Biochemist: The target is a putative pre-16S rRNA nuclease from a Cloacimonadota bacterium: MILAMTNSQEERFLGIDYGTKRIGIAISDPLFLIATPLKTVDRKKIDENIREILERFPVKKIIVGYPLRTDGKKGKRAEEVEKFAKKIKEKFNVEIELWDERFSTIEAERLMRDRGEKPSRDKKRVDRIAASLILQSYLDSIREEE

The starting minibinder is: QLERELEREFRREMKRYLRKYYGADIARVYFPGDDDDDDDDVDDDGDDEIRAAALEDLPFNKKFFDRTYRREWREERRELRRQQ

Backbone model:
């Protein structure tokens, strides 16, 4: 058995990078070890995509990136994310947690450049990698608390 | 000697885990060149969309096998062996 993690319901975590036009989505394995970039969707289609995922997998919690300004203060984008999180929690009756993501996009772009890819040529990939970085940070944090 | 055995056990379990949830292609990326003599009894519960996504973006998930996680896994397993 892999360290510390038994999940009898095969639940997964979702990670979301909530953007103005596009939303990145990541998903964990049932042992909560790896966050995988899953897909990038139009903001208008986020509700239907969340519904589809919830129909395929039991989801323990959705982790939504919380875009604080680099100085740590709440901005207009953070308020939009709070409204989104409240709507999704009420609509789908799923646990939501907001998670600090101030540098996830910068890190996603850096990882792509380290691989020799240009982030400006594939912004959808940046978005889903950012979502996976948000989710992976959360997964690592709950494992380290043990 | 014990550490070599623990490393072999870790690699086998992680390879089985990856095959189960992400498929053989992903398992070979993380564990290239390993013997496959213990992978013929692994159930494949993976989702095709997740497998394709993971294979495309694989290098960005490297933290799963960082040195800290491997060390913690080995220590827990070492302790279990002491209790036999």
């Amino acid at each position: 058995m892999i360290l510390a993690m038994t999940n009898s319901q095969e639940e997964r975590f979702l990670g979301i990078d909530y953007g103005t036009k596009r939303i990145g989505i990541a998903i964990s394995d049932p042992l909560f070890l790896i966050a995988t970039p899953l897909k990038t969707v139009d903001r208008k289609k986020i509700d239907e995509n969340i519904r589809e995922i919830l129909e395929r997998f039991p989801v323990k919690k959705i982790i939504v990136g919380y875009p604080l300004r680099t100085d740590g203060k709440k901005g207009k984008r953070a308020e939009e994310v709070e409204k989104f999180a409240k709507k999704i929690k009420e609509k789908f009756n799923v646990e939501i947690e907001l998670w600090d993501e101030r540098f996830s996009t910068i890190e996603a772009e850096r990882l792509m450049r380290d691989r020799g890819e240009k982030p400006s040529r594939d912004k959808k990939r940046v978005d889903r990698i950012a979502a996976s970085l948000i989710l992976q940070s959360y997964l690592d944090s709950i494992r380290e608390e043990e | 000697q014990l550490e070599r055995e623990l490393e072999r056990e870790f690699r086998r379990e992680m390879k089985r885990y990856l095959r189960k949830y992400y498929g053989a292609d992903i398992a070979r990326v993380y564990f290239p060149g390993d013997d496959d003599d213990d992978d013929d009894d692994v159930d494949d519960d993976g989702d095709d969309e997740i497998r394709a996504a993971a294979l495309e973006d694989l290098p960005f998930n490297k933290k799963f096998f960082d040195r800290t996680y491997r060390r913690e896994w080995r220590e827990e397993r070492r302790e279990l062996r002491r209790q036999q």

All structures and binding changes here are computed, and none is confirmed by measurement.

In the first step, do E13L and E56F together leave the binder's predicted affinity intact?

Structural biologist: No, it drops sharply. E13, in the first helix, has no steady contact, but E56, in the third, forms a salt bridge with target R128 and a backbone hydrogen bond with target R125. The variant cannot be placed reliably. Losing the acid beside those arginines may matter, though neither change is tested alone. The starting design remains our template, the best so far.

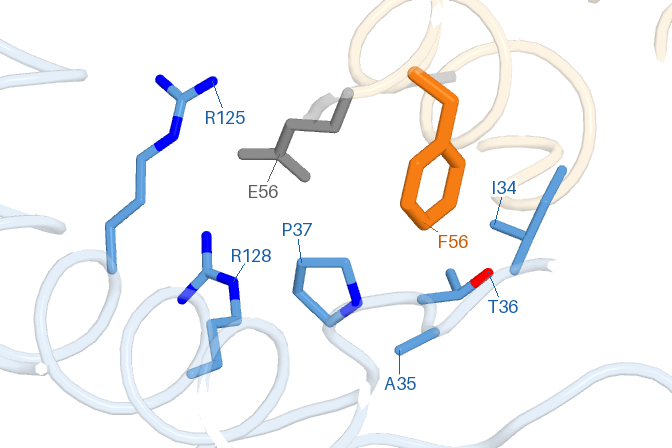
E56F on the earlier pose near target R125 and R128, with the old side chain gray, the new one orange and target residues blue. Dashes in these pictures mark polar contacts in a single prediction; the text counts only contacts that most of the models share.

Biochemist: Predict the consequence of I50M for target engagement.

Structural biologist: Much weaker predicted engagement. I50, in the third helix, rests against target I27 and F57, and with methionine no dependable binding mode emerges. Both side chains are hydrophobic, so this patch may need isoleucine's compact, branched shape.

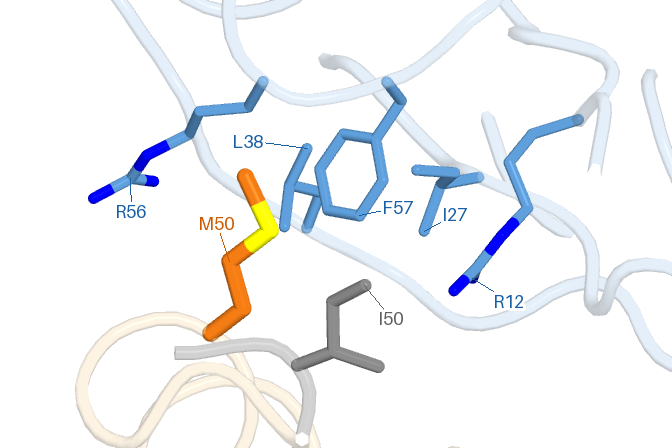
I50M with target I27, L38 and F57.

Biochemist: Claim: the A54S variant and the template are predicted to bind about equally. True or false?

Structural biologist: False; the variant is expected to bind worse. A54, also in the third helix, only grazes target T36, and the serine variant's placement is uncertain. So light a contact explains little, though serine's lower helix propensity might contribute.

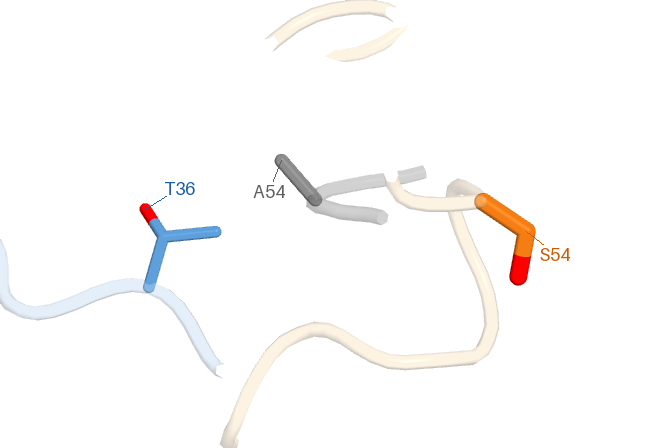
A54S laid onto the earlier pose beside target T36.

Biochemist: Does combining I50Y and F60W make this a weaker binder in the models?

Structural biologist: Yes, far weaker. I50 normally meets target I27 and F57, while F60, in the fourth helix, nestles among target L111, M112, R115 and I129. With both enlarged, the models settle on no convincing arrangement. Crowding is plausible, but either change could be responsible.

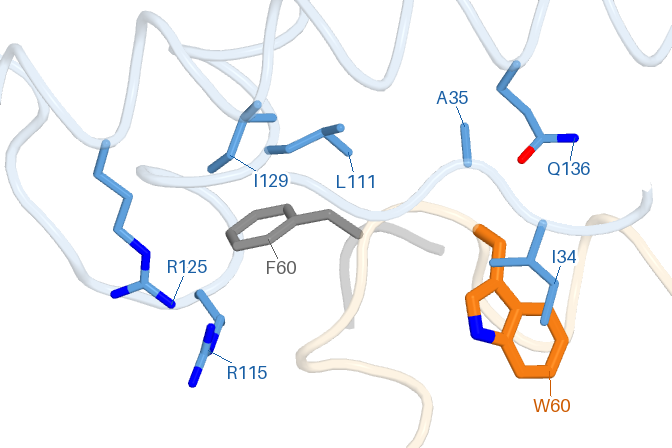
F60W laid onto the earlier pose near target L111, R115 and I129.

Biochemist: Up, down or flat: predicted binding after N61V?

Structural biologist: Up, by a lot. N61, in the fourth helix, lies against target I34 and hydrogen-bonds to the backbone of target A35. Valine just brushes target T36 and P37, and the binder shifts. Binder Y69 leaves target L33, while binder E13, K63 and F64 gain contact with target L3, L111 and L133, respectively. The benefit seems to come from this reseating more than from valine's own contacts. N61V joins the template.

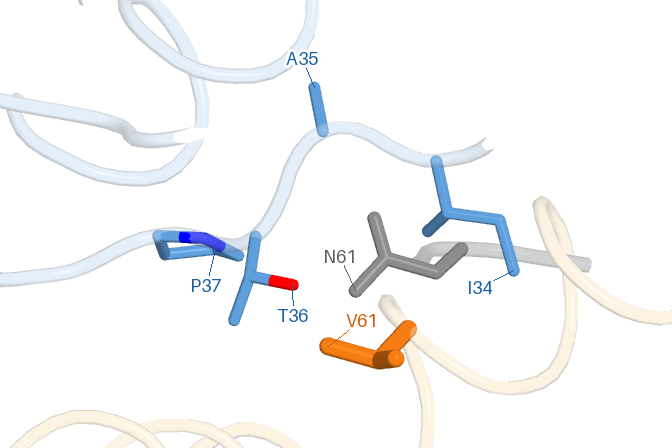
N61V with target I34, A35, T36 and P37.

Biochemist: True or false: the F64Y variant would outperform the template in predicted binding.

Structural biologist: False, it would underperform. F64, in the fourth helix, sits against target L133 and Q136. Tyrosine keeps L133, reaches target L111 and hydrogen-bonds to target E107, but leaves Q136. Binder W73 and E76 pick up target I2, while binder E13, E56 and R71 lose interactions with target L3, R128 and R143. The new hydrogen bond apparently cannot offset the rearrangement.

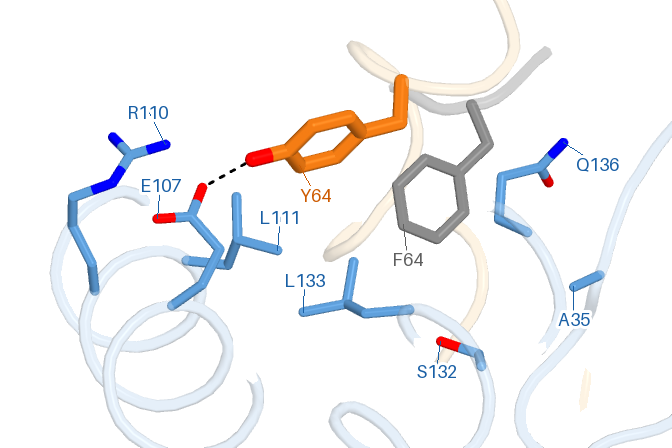
F64Y with target E107, L111, L133 and Q136.

Biochemist: Does P59Y leave the modelled affinity intact?

Structural biologist: No, it falls steeply. P59, early in the fourth helix, touches target R115, and the tyrosine variant has no trustworthy fit. A bulky ring may be hard to accommodate right beside binder F60.

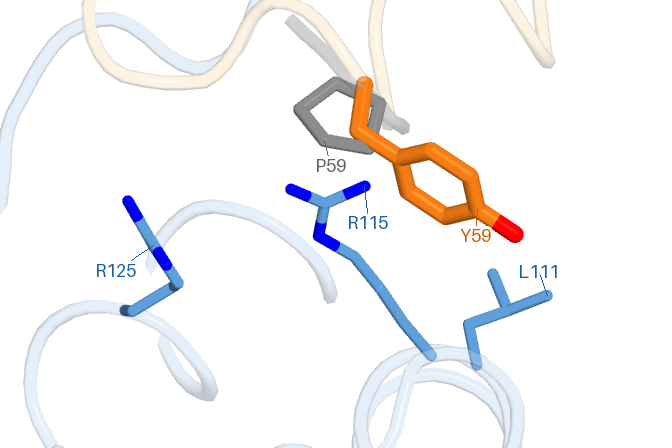
P59Y with target L111, R115 and R125.

Biochemist: What do you predict Y21W does to target engagement?

Structural biologist: Probably weaker engagement. Y21, in the first helix, covers P30 and L31 in a target loop, whereas tryptophan keeps only P30. Binder E56 also loses its salt bridge to target R128, and binder R71 its packing against target R143. The larger ring seems a poorer match for this loop.

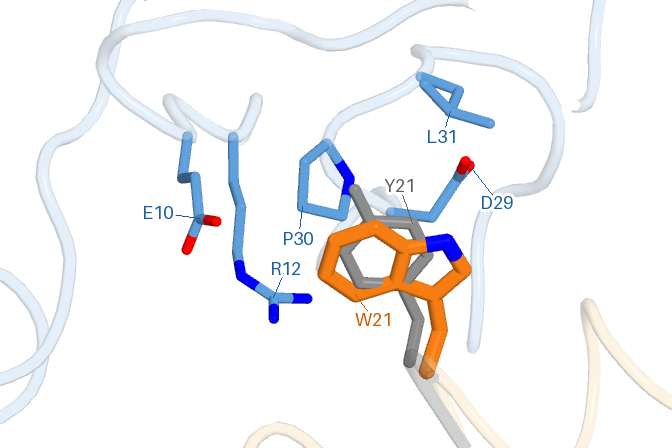
Y21W with target D29, P30 and L31.

Biochemist: Claim: R67Y makes little difference to predicted binding. True or false?

Structural biologist: False; the variant is predicted to bind worse. R67, in the fourth helix, forms a salt bridge with target D140, while tyrosine finds no lasting partner. The binder shifts, and its E13, K63 and T68 come away from target L3, L111 and I34. The charge pair probably helps hold this helix in place.

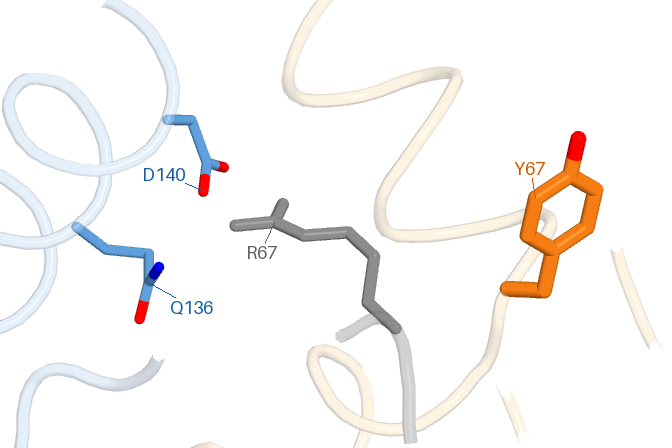
R67Y with target Q136 and D140.

Biochemist: Can you tell me whether F60V is expected to weaken binding?

Structural biologist: Yes, it is expected to weaken it greatly. The template's F60 contacts target L111, M112, R115, R125 and I129, and with valine the binder cannot be positioned with confidence. Valine is probably too short to span that hydrophobic patch and the neighbouring arginine stems.

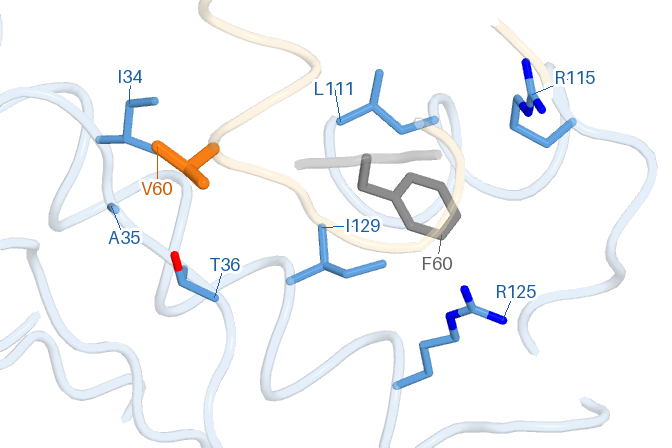
F60V laid onto the earlier pose near target L111, R115, R125 and I129.

Biochemist: Up, down or flat: predicted binding after P59G with T68V?

Structural biologist: Up. Glycine only skims target R115, where proline rested. T68, in the fourth helix, touches target L33 and I34 and hydrogen-bonds to the L33 backbone; valine keeps just the L33 packing. Binder F60 also loses target R125. These losses don't explain the gain, although valine suits a leucine neighbour chemically. Neither change can take the credit alone, and both enter the template.

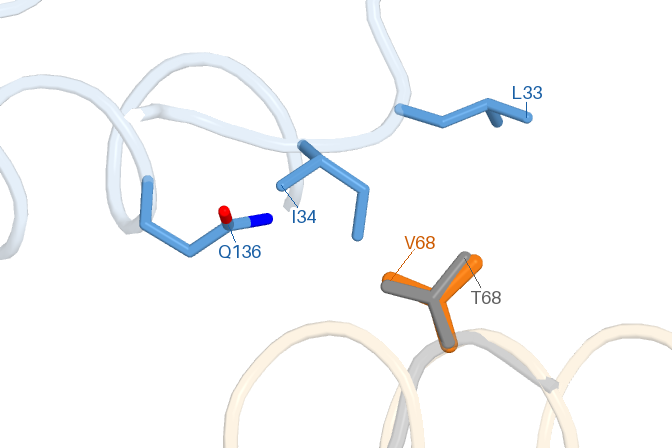
T68V with target L33, I34 and Q136.

Biochemist: True or false: the F64R variant would beat the template in predicted binding.

Structural biologist: False, they would roughly tie. F64 now lies against target I34, S132, L133 and Q136. Arginine gives up L133, keeps the rest, and hydrogen-bonds to target S132 and the backbone of target A35. Binder F10 also gains target I2. Polar bonds may balance the lost packing, and unlike tyrosine, arginine stays against Q136. The template keeps F64.

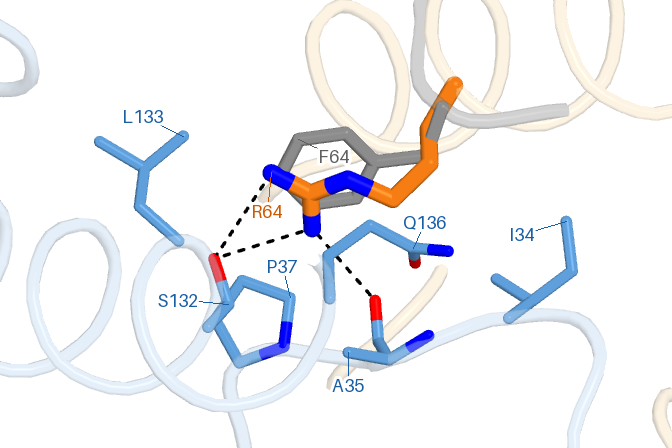
F64R with target I34, A35, S132, L133 and Q136.

Biochemist: Does predicted affinity survive F10R together with E56D?

Structural biologist: No, it drops a long way. F10, in the first helix, hardly reaches target M1, and arginine there settles against target I2. D56 retains the backbone hydrogen bond to target R125 but loses E56's salt bridges to target R125 and R128, perhaps because aspartate is shorter. Binder Y17 gains target L3, while binder F64 and E76 lose target S132 and M1. Again, the blame cannot be divided.

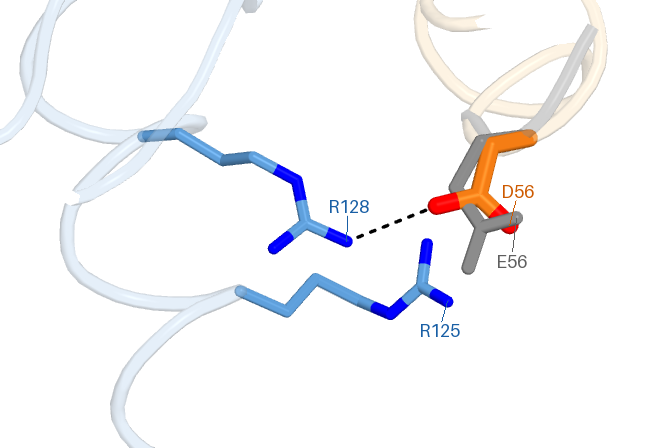
E56D with target R125 and R128.

Biochemist: Predict how E75R affects target engagement.

Structural biologist: Probably stronger engagement. E75, late in the fourth helix, has no consistent partner. Arginine lies along target R143 and hydrogen-bonds to the backbones of target R143 and E146. Binder E13 and Y17 gain target I2, and E13 bonds to the target's L3 backbone. Together these seem to outweigh the like charge of R143 and the loss of binder E56's salt bridge to target R128. E75R goes into the template.

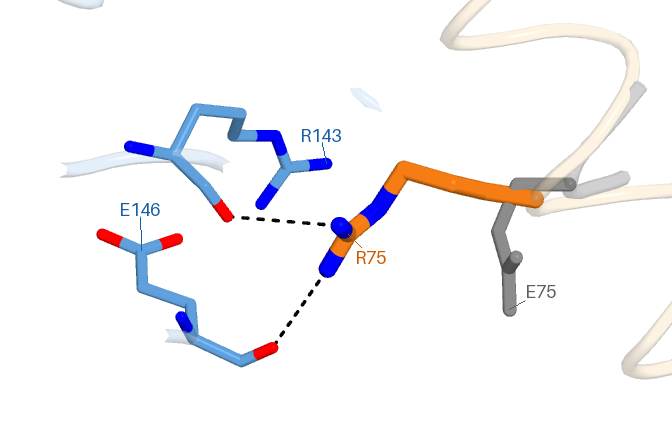
E75R with target R143 and E146.

Biochemist: Claim: the R71Q variant and the template have about equal predicted affinity. True or false?

Structural biologist: False; the variant's is lower. R71, in the fourth helix, pairs with target D140 and rests against target R143. Glutamine removes the like-charge encounter and hydrogen-bonds to R143, but forfeits the salt bridge. Binder R75 loses its packing on R143, and binder E13 and Y17 lose their new links to target L3 and I2. Pairing with D140 appears to be worth the nearby repulsion.

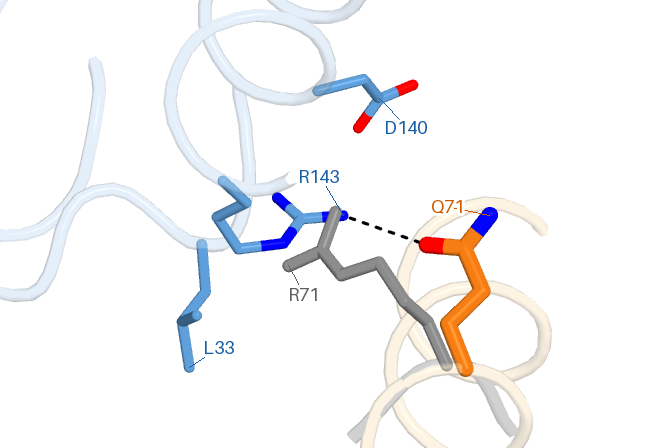
R71Q with target L33, D140 and R143.

Biochemist: I wonder whether Y22F makes this a weaker binder in the predictions.

Structural biologist: Not weaker, just about equivalent. Y22, in the first helix, hydrogen-bonds to target T36. Phenylalanine lacks the hydroxyl and instead leans on target D29 and I34, which may compensate. The template keeps Y22.

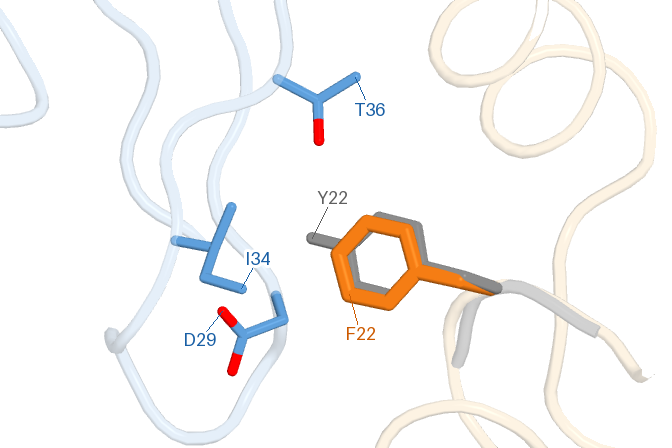
Y22F with target D29, I34 and T36.

Biochemist: Which design comes out best overall?

Structural biologist: The one carrying P59G, N61V, T68V and E75R, with a confidently modelled interface and far better predicted binding than the start: QLERELEREFRREMKRYLRKYYGADIARVYFPGDDDDDDDDVDDDGDDEIRAAALEDLGFVKKFFDRVYRREWRRERRELRRQQ

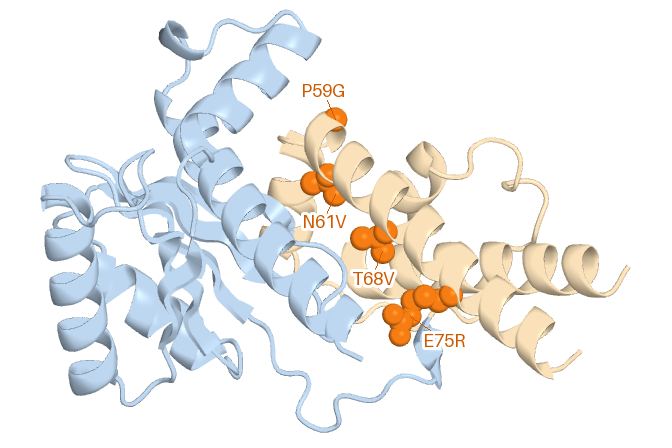
The final complex, with the target pale blue, the binder pale orange and side chains that differ from the start as orange spheres.

Biochemist: So what does this target want from a binder?

Structural biologist: The predictions favor well-fitted hydrophobic side chains: binder I50 against target I27 and F57, F60 against target L111, M112 and I129, and Y21 over target P30 and L31. Binder Y17 also covers that loop, though it goes untested. Valine is preferred to asparagine at binder position 61, and G59 with V68 helps as a pair. Position 64 accepts phenylalanine or arginine, and 22 tyrosine or phenylalanine.

Around that core, the models favor binder R67 and R71 facing target D140, and R75 reaching the target's C-terminal backbone. Binder D47 and E49 pair with target R56, and D57 with target R125 and R128, though these acids are never varied. Keeping E56 is prudent, but the evidence comes only from paired changes.

The predictions argue against reshaping I50, shrinking F60, putting serine at 54, tryptophan at 21 or tyrosine at 59 or 64, and neutralizing the arginines that face target D140.